The target was a post-transcriptional regulator from Erysipelotrichales.

Target sequence: MYSINRLPKDIHFLIHSKAFEFGNEGIQKIDAQDIKDYLYNVTWKNKSELEYCDIIDDIMSLSFSVVFDYLKTKVIIEAKNKNISDFNDLIFK

Starting minibinder: SLEEVDEFRDQMGRLVERFYESVLEILDEDDPELRRRAKSRFDRFQRRVVRYYRELRRRARRR

All structures and binding effects described here were computed, and none were measured.

Round 1 put leucine in place of Glu55 and alanine in place of Leu56, on the binder's second helix, and was predicted to strengthen the interaction. Glu55 had touched only target Phe20, whereas leucine also reached Glu21 and Asn24. Removing a negative charge near target Glu21 may have helped, and binder Arg51 gained salt bridges to target Glu21 and Glu25, although Arg48 lost its own to Glu21. Position 56 made no lasting contact either way, but neither mutation was tested alone. This design became the template, the base for subsequent mutations.

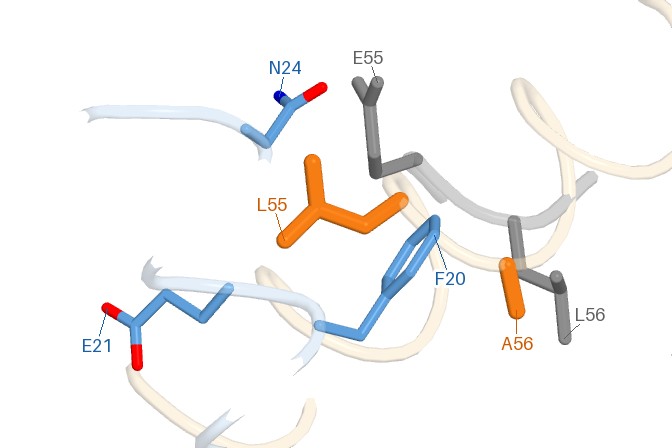
Leucine in place of Glu55 and alanine in place of Leu56, with target Phe20, Glu21 and Asn24; old side chains are gray, new ones orange and target residues blue. The close-ups each come from a single predicted structure, whose polar contacts are dashed; some don't hold up in repeat predictions, and the text doesn't count them.

With isoleucine in place of Arg59 in round 2, the modelled binder held on more loosely than the template. Arginine had rested against target Phe20 from near the end of the second helix. The shorter, branched isoleucine apparently could not reach it. The mutation was dropped.

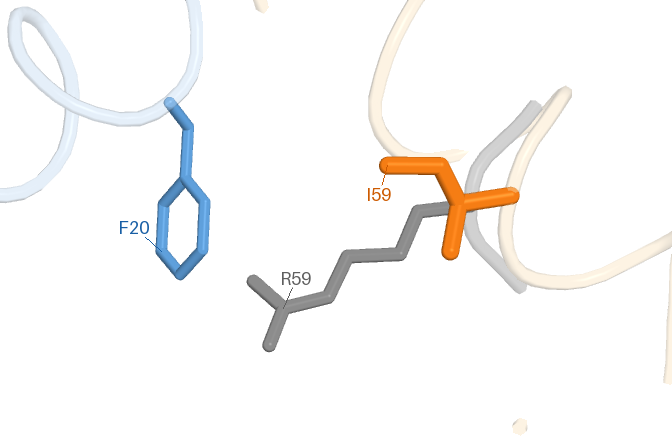
Isoleucine in place of Arg59, with target Phe20.

Round 3 assessed tyrosine in place of Phe45 and lysine in place of Arg48; the binder fell far below the template in predicted binding. Both second-helix positions kept their partners, target Ile56 and Met60 for the ring and Met60 for the basic side chain. Binder Leu15 and Tyr52 lost some packing, but the contacts did not explain so large a drop.

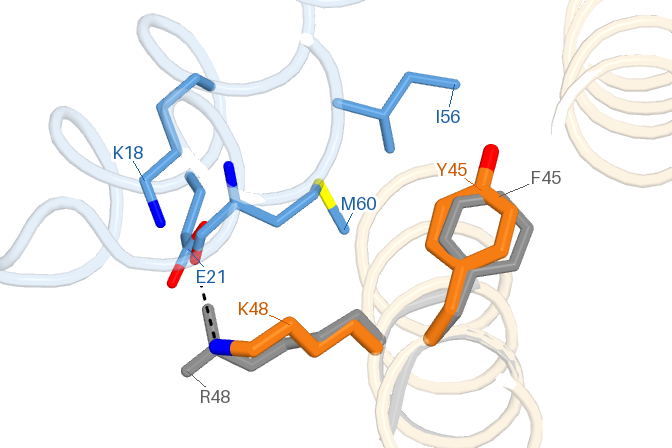
Tyrosine in place of Phe45 and lysine in place of Arg48, with target Lys18, Glu21, Ile56 and Met60.

The round 4 mutant, with phenylalanine in place of Arg18 and glutamate in place of Val23 on the first helix, was classed as strongly affinity-reducing in the prediction. No reliable bound arrangement emerged. In the template, Arg18 formed a salt bridge with target Asp10, hydrogen-bonded to Tyr2 and lay against the target's Tyr52, while Val23 touched target Cys53. Losing the bridge or bringing an acid near target Asp54 could each have been costly.

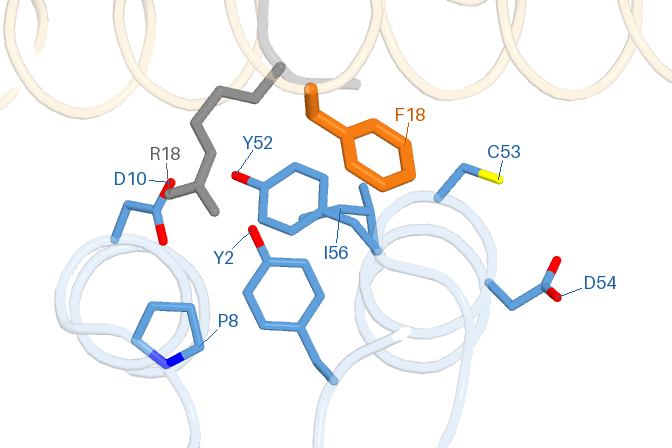
Phenylalanine in place of Arg18, laid onto the template's pose, with target residues including Tyr2, Asp10 and Tyr52.

Round 5 concerned arginine in place of the binder's Tyr52, which badly hurt predicted binding. This second-helix tyrosine had nestled among target Leu14, Ser17, Lys18, Glu21 and Met60, hydrogen-bonding to Glu21. Arginine touched only Phe20 and Glu21, suggesting that a flexible, charged chain could not fill the space as a ring did.

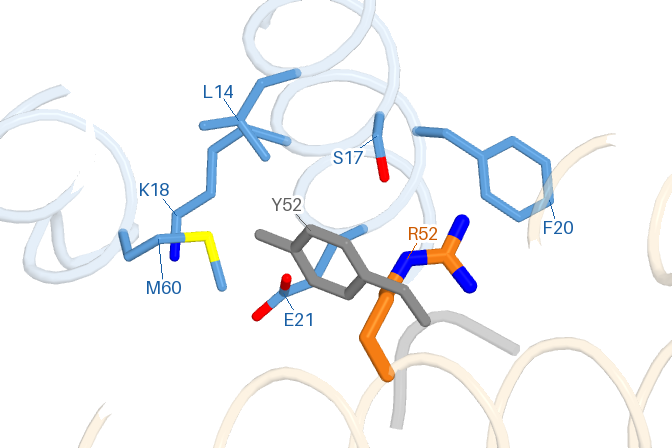
Arginine in place of binder Tyr52, with target Leu14, Ser17, Lys18, Phe20, Glu21 and Met60.

In round 6, tyrosine in place of Phe19 and arginine in place of Leu55 left the predicted interaction about where it was. Tyr19, on the first helix, added a hydrogen bond to target Asp57. Arg55 bridged to target Glu21 but gave up Phe20 and Asn24, and binder Arg51 lost its salt bridges. Gains and losses may have cancelled, and the template was kept.

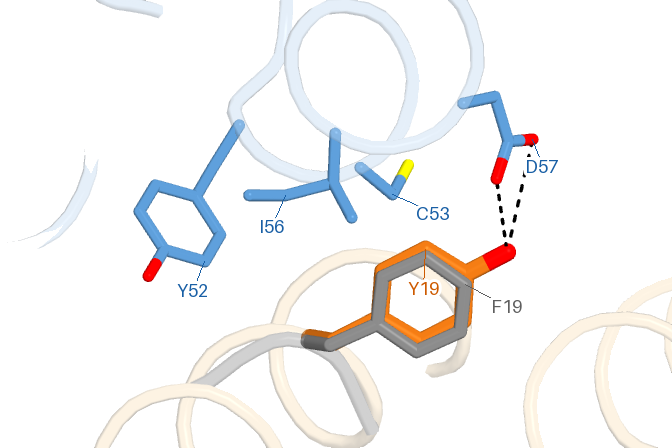
Tyrosine in place of Phe19, with target Tyr52, Cys53, Ile56 and Asp57.

After round 7 introduced threonine in place of Phe8 and lysine in place of Arg51, the binder was expected to grip less tightly than the template. Lysine preserved the bridges to target Glu21 and Glu25. Threonine, early in the first helix, still touched target Phe13 but offered less surface than a ring. Binder Tyr52 also slipped off target Lys18 and Met60. Neither mutation could be singled out.

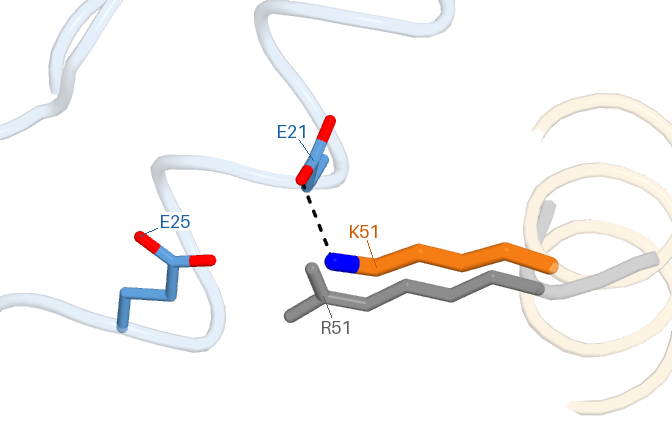
Lysine in place of Arg51, with target Glu21 and Glu25.

Round 8 evaluated asparagine in place of Arg18 and tyrosine in place of Ser22; the binder greatly underperformed the template in the model. It could not be placed on the target with confidence. Ser22 had sat against target Tyr52 and Cys53, hydrogen-bonding to the Cys53 backbone. Tyrosine may have been too bulky there, and neutral asparagine could not replace the salt bridge to target Asp10.

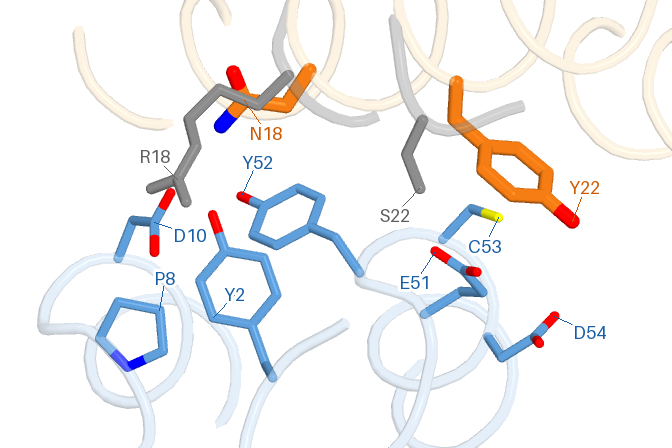
Asparagine in place of Arg18 and tyrosine in place of Ser22, laid onto the template's pose, with target residues including Asp10, Tyr52 and Cys53.

Round 9's mutant, with histidine in place of Arg51 and phenylalanine in place of the binder's Tyr52, was computed to be roughly affinity-neutral. Histidine lost the bridges to target Glu21 and Glu25. Phenylalanine lost the Glu21 hydrogen bond and the Leu14 contact but kept the remaining packing. The ring therefore seemed to matter more than these polar links. Neither mutation was kept.

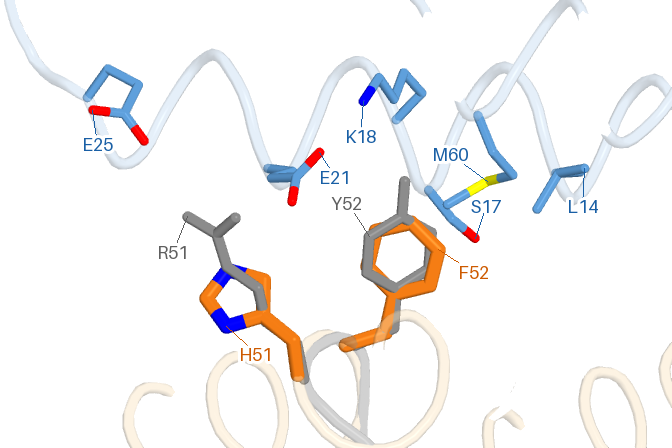
Histidine in place of Arg51 and phenylalanine in place of binder Tyr52, with target residues including Lys18, Glu21, Glu25 and Met60.

Round 10 turned to lysine in place of Arg18, which made little difference to predicted binding. Lysine lost the hydrogen bond to target Tyr2 but retained the Asp10 bridge and the contact with target Tyr52. A long, positive side chain appeared sufficient. The template kept arginine.

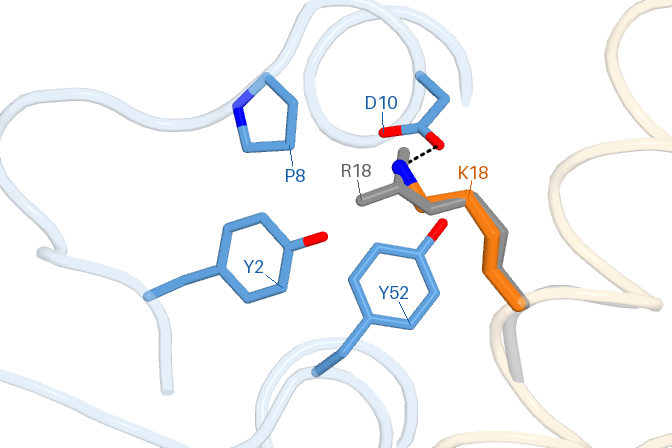
Lysine in place of Arg18, with target Tyr2, Pro8, Asp10 and Tyr52.

In round 11, tyrosine in place of Phe19, this time alone, strengthened the predicted interaction. The ring still lay against target Cys53, Ile56 and Asp57, and its hydroxyl added a hydrogen bond to Asp57 at no cost in packing. This suggested that Arg55 had masked the benefit in round 6. The design became the new template.

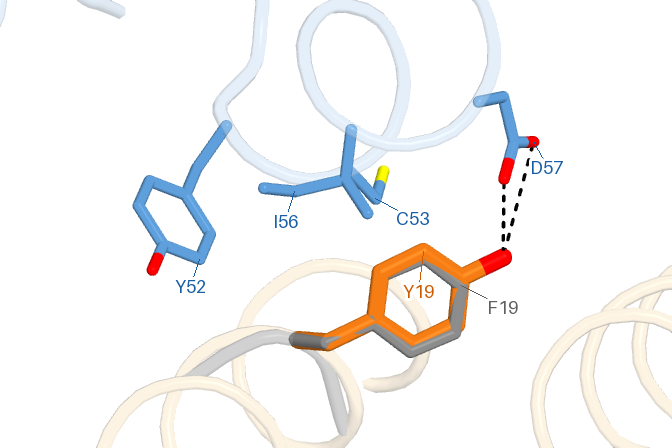
Tyrosine in place of Phe19, with target Tyr52, Cys53, Ile56 and Asp57.

With alanine in place of Arg41 in round 12, the binder's modelled hold was far looser than the template's. From the second helix, arginine had formed salt bridges with target Asp54 and Asp57, touched Cys53 and hydrogen-bonded to its backbone. Alanine kept none of this, which marked the arginine as a likely anchor.

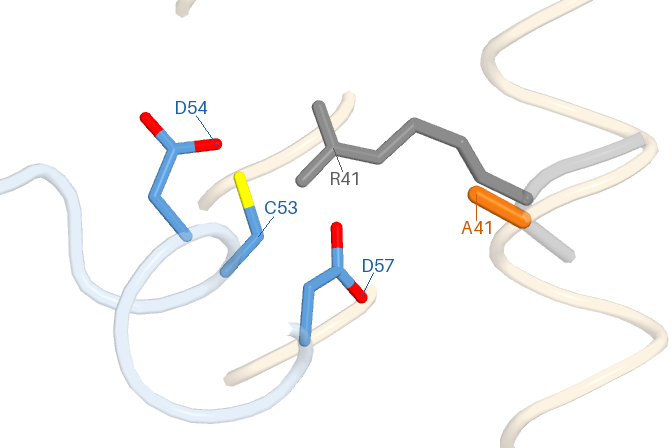
Alanine in place of Arg41, with target Cys53, Asp54 and Asp57.

Round 13 assessed glutamate in place of Arg41; predicted binding fell far short of the template's. No dependable complex was obtained. Besides removing arginine's links, the mutation faced target Asp54 and Asp57 with a negative charge, which they probably repelled.

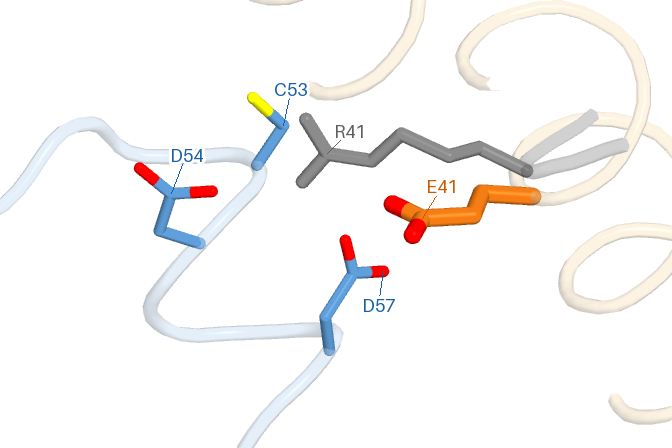
Glutamate in place of Arg41, with target Cys53, Asp54 and Asp57.

The round 14 mutant, with histidine in place of Ser22 and leucine in place of the binder's Tyr52, was predicted to be affinity-reducing. Histidine lost the hydrogen bond to the target's Cys53 backbone, and binder Val23, Ile26 and Arg41 lost packing nearby. Leucine touched only target Glu21. Both crowding at position 22 and the missing ring could have contributed.

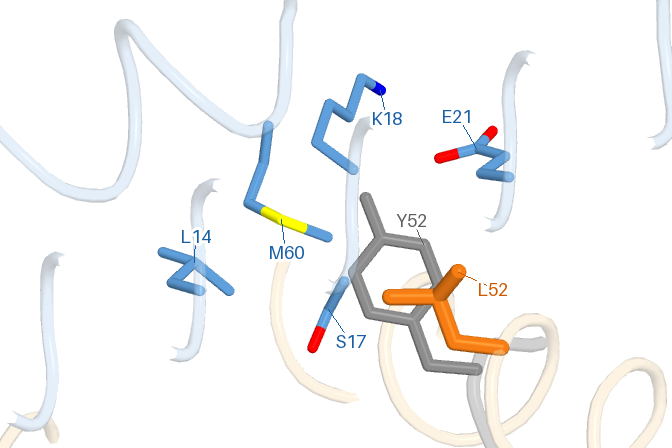
Leucine in place of binder Tyr52, with target Leu14, Ser17, Lys18, Glu21 and Met60.

Round 15 dealt with arginine in place of Gln11, which left predicted binding essentially unchanged. Either side chain lay against target Phe13 from the first helix, and the added charge found no partner. Glutamine stayed.

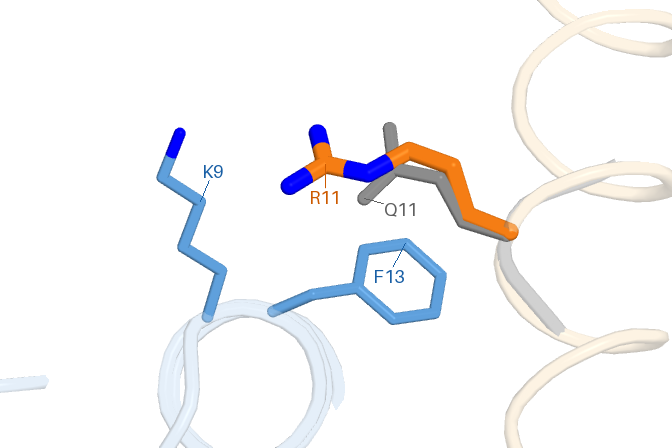
Arginine in place of Gln11, with target Lys9 and Phe13.

In round 16, serine in place of Phe8 weakened the computed interaction. Serine only grazed target Phe13, and binder Tyr52 lost contact with target Leu14 and Lys18, along with its Glu21 hydrogen bond. As in round 7, a small polar residue seemed a poor substitute for the hydrophobic ring.

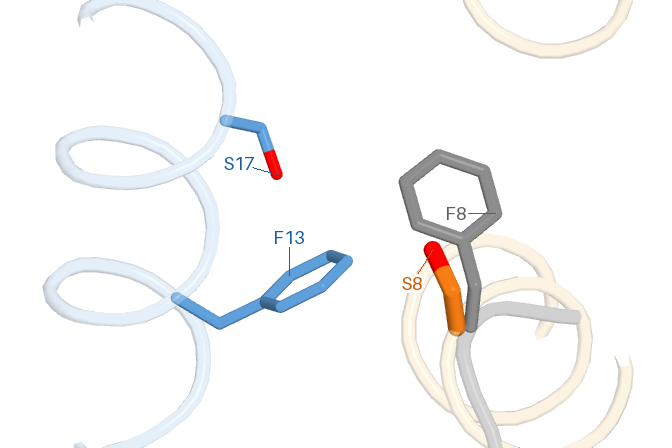
Serine in place of Phe8, with target Phe13 and Ser17.

After round 17 placed tyrosine in place of Phe8 and arginine in place of Gln11, the binder was predicted to hold more loosely than the template. Both still touched target Phe13, but binder Tyr52 lost target Lys18 and Leu55 lost Phe20. Since Arg11 alone had been neutral, Tyr8 was the likelier cause, though the contacts did not show why its hydroxyl would hurt.

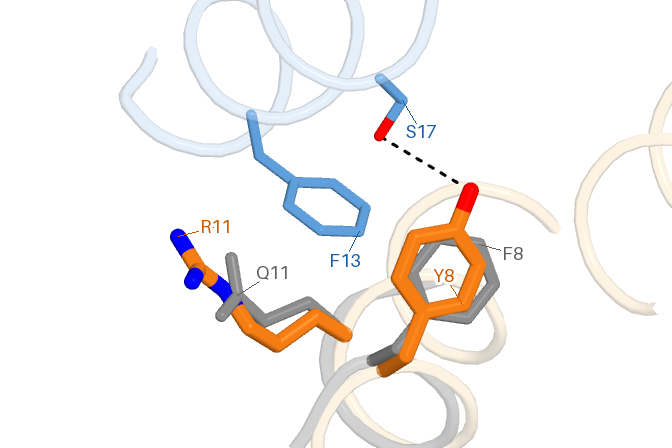
Tyrosine in place of Phe8 and arginine in place of Gln11, with target Phe13 and Ser17.

The best design was the round 11 template, carrying Tyr19, Leu55 and Ala56. It had a confidently modelled interface and better predicted binding than the start.

Final sequence: SLEEVDEFRDQMGRLVERYYESVLEILDEDDPELRRRAKSRFDRFQRRVVRYYRLARRRARRR

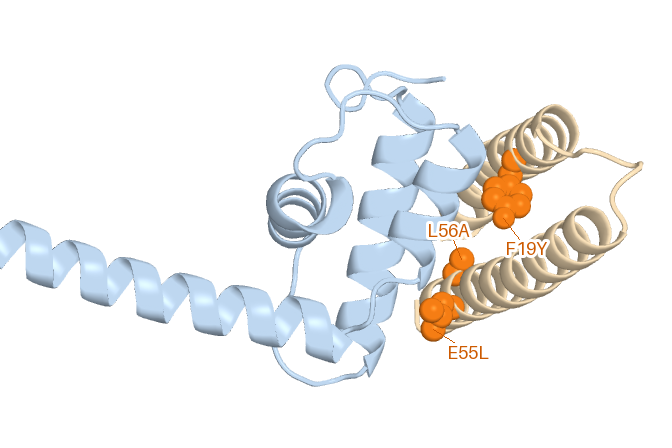
The final complex, with the target pale blue, the binder pale orange and side chains that differ from the start as orange spheres.

The predictions favored a binder with arginine at position 41 and tyrosine at 19, meeting the target's acidic patch at Asp54 and Asp57. They also favored an aromatic ring at 52 against target Lys18 and Met60, phenylalanine at 8 against target Phe13, and leucine at 55 (introduced with Ala56) and arginine at 59 against target Phe20. Position 18 took arginine or lysine opposite target Asp10, while 11 and 51 appeared more tolerant.

The predictions disfavored alanine or an acid at 41, non-aromatic residues at 52, polar groups at 8 and isoleucine at 59. Paired mutations alone argued for keeping a positive charge at 18, a small serine at 22, valine at 23, and Phe45 and Arg48 against target Met60.